# Reading a Nanobody Interface, One Edit at a Time

What does a nanobody meet on this target? The target is a DUF4440 domain-containing protein from Fulvivirga, and the surface covered is a mixed one: greasy patches from strands and a helix, bordered by loops that carry charge.

Target sequence: MLSAVMPEVKSQSNMEKQNVENVVRRFIHGADARDIRQVDAVLNVNFRAVINRLFGGEDLSIMTKDLYLDLLKNGKIGGDQRQIEFLMTDIVGNYAVVKAKFKGKELLFTNYILLIRTIDNEWLMVTDLPHVEKP

Starting nanobody: QVQLQESGGGLVQPGGSLRLSCAASGRIDDTDPMSWFRQAPGKEREFVAVALSFLRYTFYADSVQGRFTVSRDDAKNTVYLQMNSLKPEDTAVYYCAISLNMLGFESADYWGQGTQVTVSS

Predicted starting complex, target first:
Amino acid sequence: MLSAVMPEVKSQSNMEKQNVENVVRRFIHGADARDIRQVDAVLNVNFRAVINRLFGGEDLSIMTKDLYLDLLKNGKIGGDQRQIEFLMTDIVGNYAVVKAKFKGKELLFTNYILLIRTIDNEWLMVTDLPHVEKP
Amino acid sequence: QVQLQESGGGLVQPGGSLRLSCAASGRIDDTDPMSWFRQAPGKEREFVAVALSFLRYTFYADSVQGRFTVSRDDAKNTVYLQMNSLKPEDTAVYYCAISLNMLGFESADYWGQGTQVTVSS
């Protein structure tokens, strides 16, 4: 009648973790290369970069997806060569949270990234919270 | 395409203050970081401070943190450097600079001609 089979958590969890982390890799490498189509492909339409008090500043800045892509296209952001270290990837249902470090040429980024799984089983980024330091 | 004109350099005693200005002309807006660098005789040019209006941030070299304040008047395309508690080691030619990358402020795409600051008794 009903099959109460627990999903195969170990191998499915590892594959979903790799899928989520690959989306983040594509985001970082796409932004570094200013590959607009690659970055567009990994961002949900309602994506926000939420930049709070950068370098100890006073204010919150929020970038929509369209603004983020425009800044990449115009060379205002991107163009780095960031090495990626994943610190945490946590998946609950159709949500994922990633904490990662991105080491660029002059700056160290420590980001919280939120992702959602679509109905088509694709992971997309919806929020990026960057903490930026000059090491 | 972008021209930078510094002013406000001069001779000042240790512990004194000085305010540098830099007016930019050409295609520049609030997404372009405006920065100050300095070069002492026999040394490499070094970063001093940067301001970016779009992301509302400033950043300072460790050697000037707490003593120097950078600010912008975007209506005039002008950046300022308020230098307080000046020390002899602050003696240098100070350059205004603009970077086209919002986070690439330790290098720059446009440079001014520089203004001399001398701190001595």

Residues are numbered sequentially along each chain. On the target, L54, F55, M63, L67, L71, L107 and F109 offer hydrophobic surface, while D59, K76 and K134 offer charge. How does the starting binder answer? From CDR1, T31 and D32 reach K76. From CDR2, F54, L55, Y57 and F59 cover greasy ground, and R56 pairs with D59. From CDR3, N101 and M102 hold the loop at K76–G78, L103 and F105 pack on hydrophobic residues, and the binder's E106 forms a salt bridge with K134, despite sitting close to the target's own E106.

Everything here, structures and outcomes alike, is computed by a model; nothing has been measured. Each mutant is compared with the parent, the best design so far.

## M102->I and S107->R

Would you expect M102->I with S107->R, both in CDR3, to destabilise the binder–target complex? Yes, the complex is likely destabilised, and by a large margin. In the parent, M102 shares a backbone–backbone H-bond with K76 and packs on K76 and I77, while S107 only grazes the target's E106. The model cannot place the mutant reliably, so the contacts don't explain the loss. The parent stays.

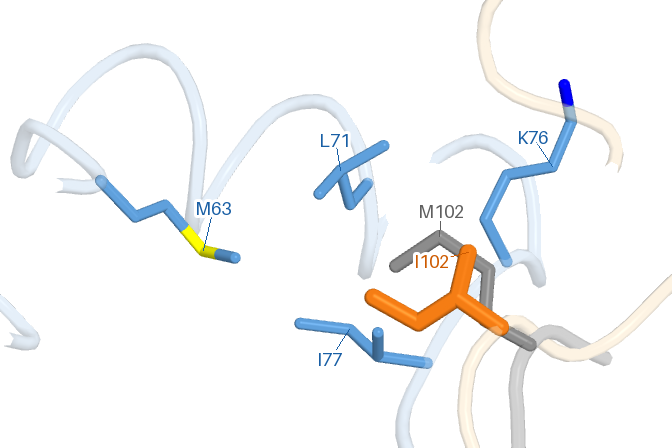
The binder's M102->I edit, with the old side chain in gray, the new one in orange and target residues M63, L71, K76 and I77 in blue. These views use one predicted model apiece and draw its polar contacts as dashes; the text goes by what most predictions agree on, which may be fewer bonds.

## L103->I and E106->N

Would you predict that the mutant with L103->I and E106->N, both in CDR3, binds the target less tightly than the parent, or more tightly? Less tightly, most likely, and by far. Before the edits, L103 packs on L107 and F109, and the binder's E106 pairs with K134. Again no dependable pose emerges. One plausible reason is charge: asparagine is neutral and cannot keep a salt bridge with K134. The isoleucine came along too, so the blame stays shared, and the parent is kept.

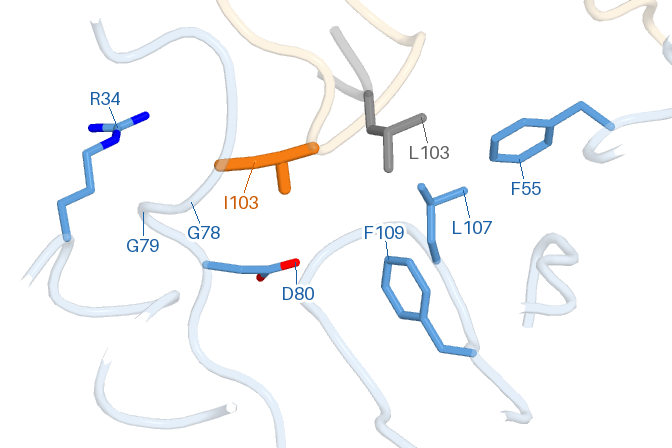
The binder's L103->I edit beside target residues F55, L107 and F109.

## D30->S, L100->P and M102->I

Judge the mutant with D30->S in CDR1 and L100->P and M102->I in CDR3: does predicted binding to the target drop? No, it is expected to hold roughly steady. I102 keeps everything M102 had, both the backbone pairing with K76 and the packing on K76 and I77, probably because it is also hydrophobic. Position 30 has no steady contact before or after, and position 100 merely brushes G75 and K76. Elsewhere, D29 gains a salt bridge with K76, T31 packs on L71 and L103 packs on F55, yet the prediction hardly moves. The parent remains.

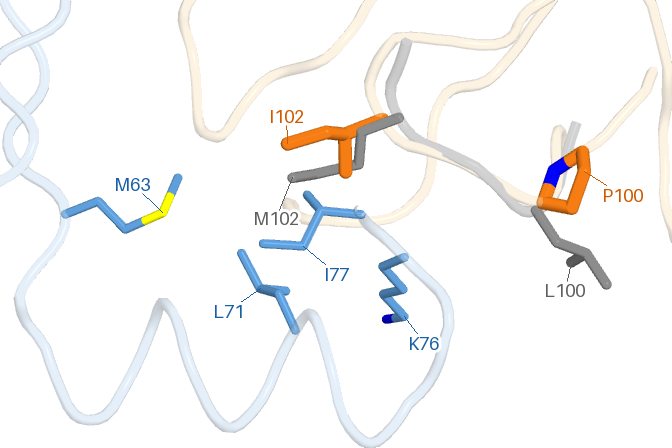
The binder's M102->I and L100->P edits near target residues M63, L71, K76 and I77.

## Y57->F, F59->V and L100->R

Does predicted binding survive Y57->F and F59->V in CDR2, plus L100->R in CDR3, intact? Yes, and it is expected to improve. F57 still packs on L54 and F55; what that greasy pair meets is still an aromatic ring, which may be why losing the tyrosine's hydroxyl does no visible harm. V59 keeps F55 but gives up K134. R100 brings a positive charge close to K76, which looks unhelpful on paper. Which edit earns the gain? The mutant cannot say. All three carry forward into the new parent.

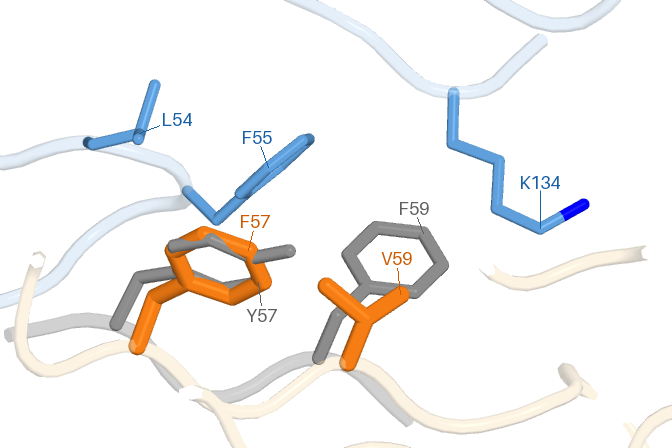
The binder's Y57->F and F59->V edits against target residues L54, F55 and K134.

## D29->Y and T31->N

Would you expect D29->Y and T31->N, both in CDR1, to destabilise the complex? Yes, the complex is likely destabilised, and heavily. In the parent, D29 lies near K76, while T31 H-bonds to that lysine and packs on it. The mutant has no pose worth trusting. Tyrosine does remove a negative charge from beside a positive one, which may contribute, but T31 changed as well. Both edits are dropped.

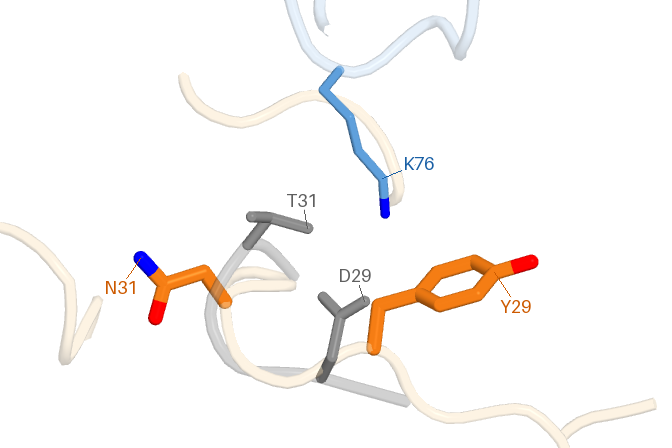
The binder's T31->N and D29->Y edits near target residue K76, with the mutant laid onto the parent's pose.

## L52->N and M102->L

Would you predict weaker binding than the parent's, or stronger, for the mutant with L52->N in CDR2 and M102->L in CDR3? Stronger, most likely. L102 keeps the backbone pairing with K76 and moves its packing from K76 to I77, one hydrophobic side chain standing in for another. Position 52 has no steady target contact either way. Around them, F54 packs on M63 and its backbone H-bonds to S61, T31 shifts its packing from K76 to L71, and the binder's E106 stops packing on the target's E106. The gain belongs to the pair, and both edits are carried forward.

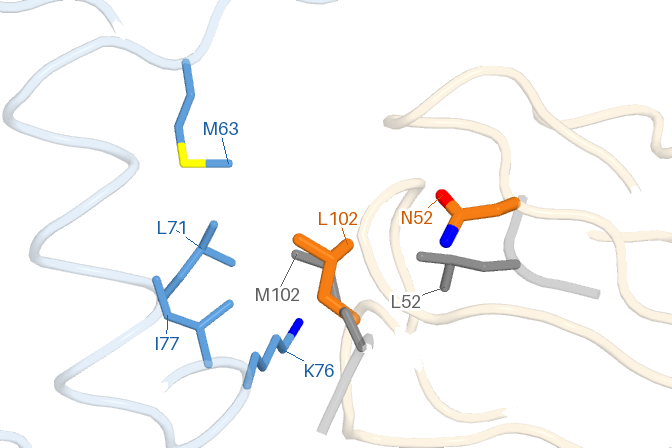
The binder's M102->L and L52->N edits near target residues M63, L71, K76 and I77.

## D30->I and F54->Y

Judge the mutant with D30->I in CDR1 and F54->Y in CDR2: does predicted binding drop? Yes, and sharply. Yet look at the contacts. Y54 keeps the backbone H-bond to S61 and the packing on L67, loses M63, and adds a side-chain H-bond to the backbone of I62. I30, like D30, has no steady contact. Nothing here accounts for so large a fall. The parent stands.

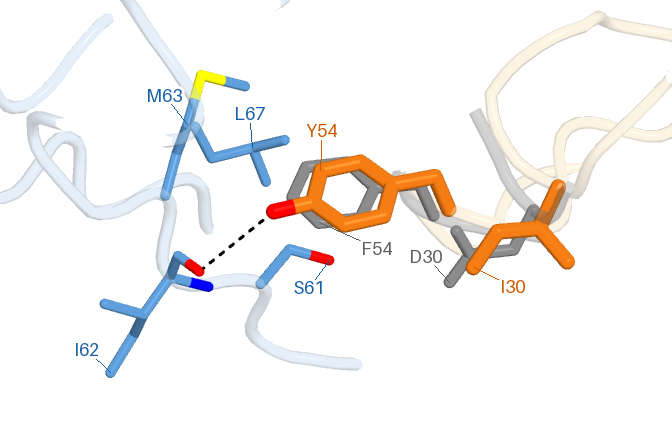
The binder's F54->Y and D30->I edits near target residues S61, I62, M63 and L67.

## F54->Y, L102->M and A108->P

Does predicted binding survive F54->Y, together with L102->M and A108->P in CDR3, intact? Yes, roughly intact. Y54 now only skims L67 and L71. M102 keeps its backbone pairing with K76 and trades I77 for L71. Position 108 touches nothing steadily. F47, a framework residue, picks up K134, and N101's side chain H-bonds to the backbone of G78, while L55 loses I51 and F105 loses K134. Gains and losses may simply offset. The parent is unchanged.

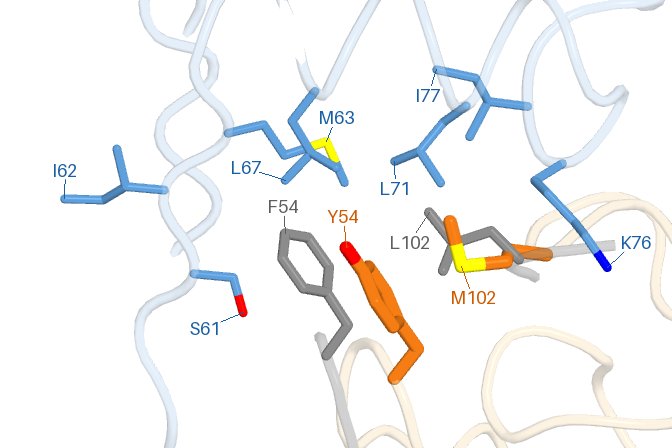
The binder's L102->M and F54->Y edits near target residues M63, L67, L71, K76 and I77.

## L102->M and A108->P

Would you expect L102->M and A108->P, now without F54->Y, to destabilise the complex? No, its stability likely stays about the same. M102 again pairs with K76 through the backbone and packs on L71. F54 gains L71 but loses M63 and the backbone H-bond to S61. What does the comparison teach? With or without the tyrosine, this pair lands near the parent, so F54->Y seems to cost little in this setting. The parent is still kept.

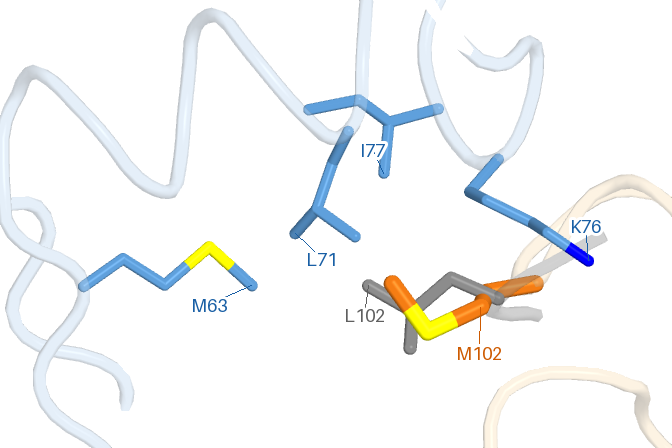
The binder's L102->M edit near target residues M63, L71, K76 and I77.

## T31->S, F57->I and R100->V

Would you predict that the mutant with T31->S, F57->I and R100->V binds less tightly than the parent, or more tightly? Less tightly, most likely, and by a wide margin. R100->V removes a like charge from near K76, and serine keeps a hydroxyl at position 31, so neither looks alarming. F57->I is different: it takes away the aromatic ring that packs on L54 and F55, a plausible source of trouble. With no reliable pose, that remains an inference. None of the three is kept.

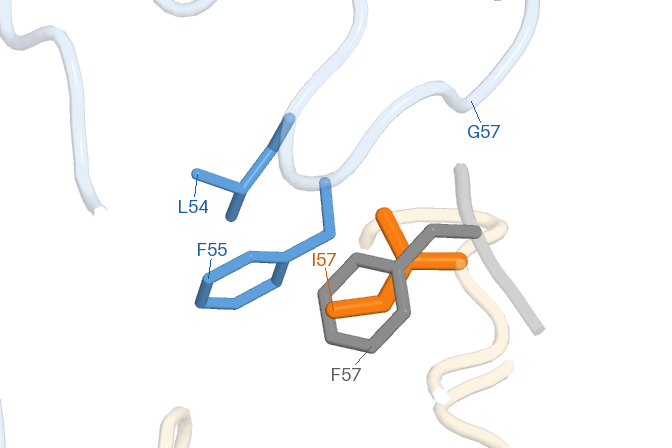
The binder's F57->I edit near target residues L54 and F55.

## P33->S and L102->M

Judge the mutant with P33->S in CDR1 and L102->M in CDR3: does predicted binding drop? No, it is expected to climb. M102 packs on L71 and K76 and keeps its backbone pairing. F47 gains K134, T31 packs on K76 instead of L71, and N101's side chain reaches the backbone of G78. In exchange, D29 loses its salt bridge with K76 and F54 its backbone H-bond to S61. Position 33 has no steady contact, so its part is unclear. Both edits join the parent, returning position 102 to its original methionine.

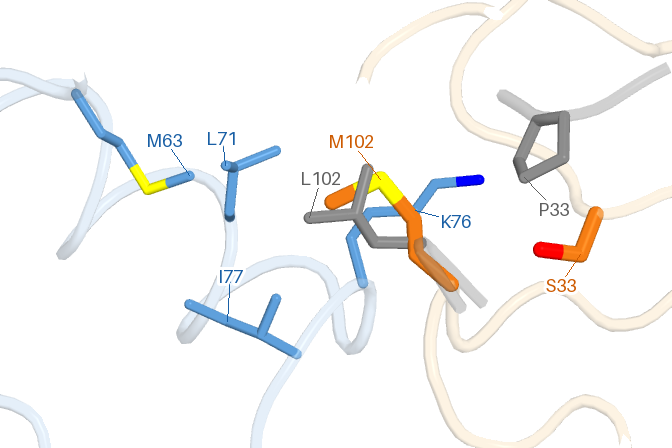
The binder's L102->M and P33->S edits near target residues M63, L71, K76 and I77.

## D29->Q and F54->V

Does predicted binding survive D29->Q in CDR1 and F54->V in CDR2 intact? No, it is expected to weaken greatly. Q29 actually gains an H-bond to K76, and V54's backbone H-bonds to S61. But V54 loses the packing on L67, and F47 loses K134. Valine is smaller than phenylalanine and has no ring, which may leave the greasy surface less well covered. The parent holds.

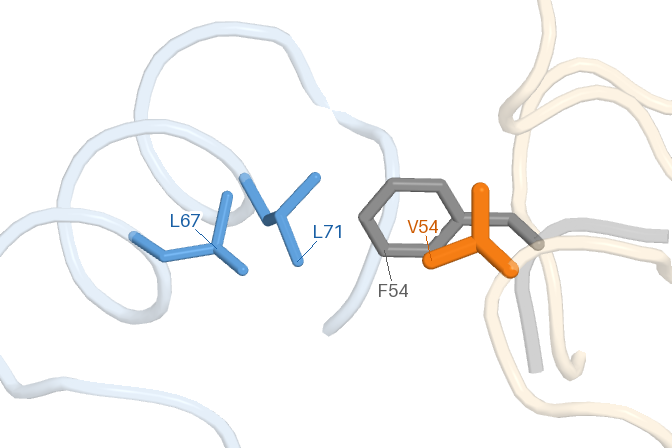
The binder's F54->V edit near target residues L67 and L71.

## L55->R, F57->L and E106->D

Would you expect L55->R, F57->L and E106->D to destabilise the complex? Yes, the complex is likely destabilised, and severely. In the parent, L55 packs on L54, F57 on L54 and F55, and the binder's E106 pairs with K134. The mutant's pose is unreliable, but arginine puts a charge where a greasy side chain had met a greasy residue, a likely mismatch. The other two edits may matter as much. All are discarded.

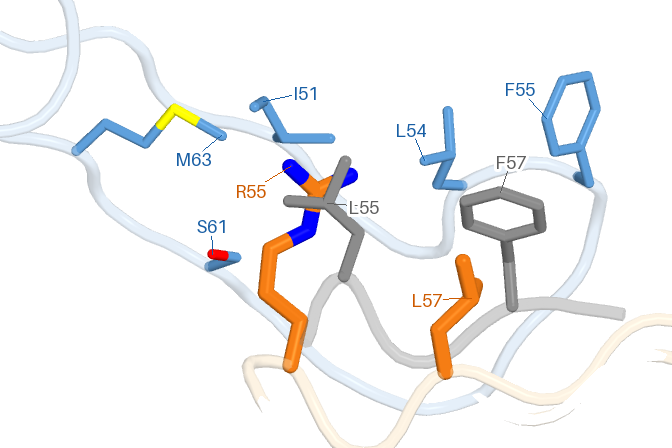
The binder's L55->R and F57->L edits near target residues I51, L54, F55 and M63.

## N101->G, F105->D and E106->K

Would you predict weaker binding than the parent's, or stronger, for the mutant with N101->G, F105->D and E106->K, all in CDR3? Weaker, most likely, and dramatically so. Glycine has no side chain to H-bond to the backbone of G78, F105 had packed on F55, and E106 had paired with K134. The simplest inference is that a lysine at 106 would meet K134 with repulsion instead of attraction. No clear pose separates the three, and the parent stays.

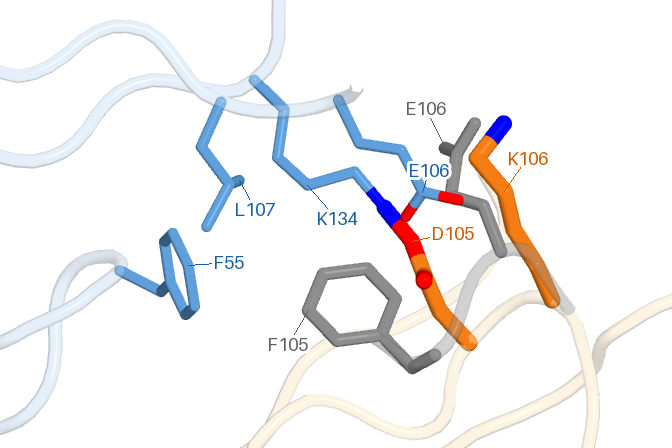
The binder's E106->K and F105->D edits near target residues F55, E106, L107 and K134.

## L103->P and E106->D

Judge the mutant with L103->P and E106->D: does predicted binding drop? Yes, and the drop is large. P103 keeps L107 but loses F55. D106 keeps its negative charge and gains a backbone H-bond to the target's E106, yet loses K134 altogether; aspartate's shorter side chain may be the reason. D29 regains a salt bridge with K76, and N101 adds H-bonds to the backbones of G75 and K76, but these don't rescue the prediction. The parent is unchanged.

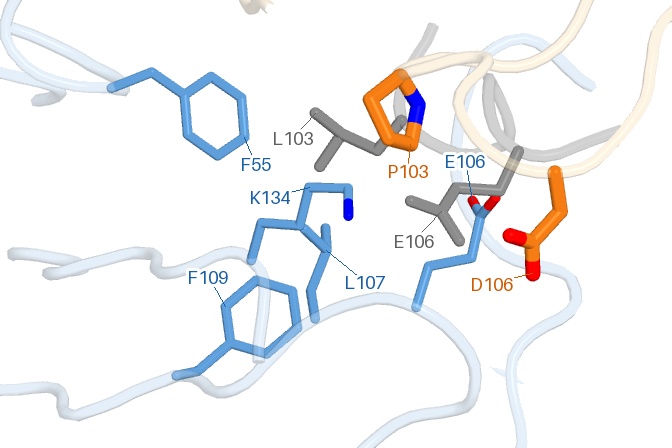
The binder's L103->P and E106->D edits near target residues F55, L107, F109 and K134.

## The design that remains

Which design leads at the end? It is the parent formed by P33->S and L102->M. Against the starting nanobody it carries P33->S, L52->N, Y57->F, F59->V and L100->R, and it is predicted to bind far better.

Final sequence: QVQLQESGGGLVQPGGSLRLSCAASGRIDDTDSMSWFRQAPGKEREFVAVANSFLRFTVYADSVQGRFTVSRDDAKNTVYLQMNSLKPEDTAVYYCAISRNMLGFESADYWGQGTQVTVSS

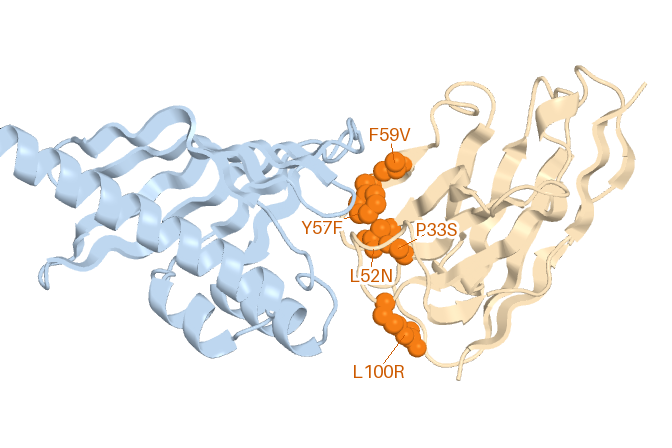
The whole final complex, with the target in pale blue, the binder in pale orange, and the side chains that differ from the start as orange spheres.

## What this target wants from a binder

So what do the predictions favor? At 57, an aromatic side chain over L54 and F55: phenylalanine sits in the leading design, while isoleucine and leucine appear only in mutants that fell far. At 106, glutamate, to pair with K134: asparagine, aspartate and lysine all came with large losses, though never alone. At 102, a hydrophobic residue; methionine, leucine and isoleucine can all keep the backbone pairing with K76.

At 54, a large aromatic looks safer than valine, with tyrosine tolerated in one setting but not another. L55, L103 and F105 suit the greasy surface, and it seems wise to avoid charge at 55 and 105 and proline at 103, though partner edits cloud each case. In CDR1, keep T31 and D32 near K76, and be wary of replacing D29. R56, facing D59, was never tested, and neither was D32, so keeping them rests on their salt bridges alone.

Finally, contacts are not the whole story: R100 sits near K76 in the leading design despite their like charges, and residues 33 and 52 changed in mutants predicted to improve without steadily touching the target.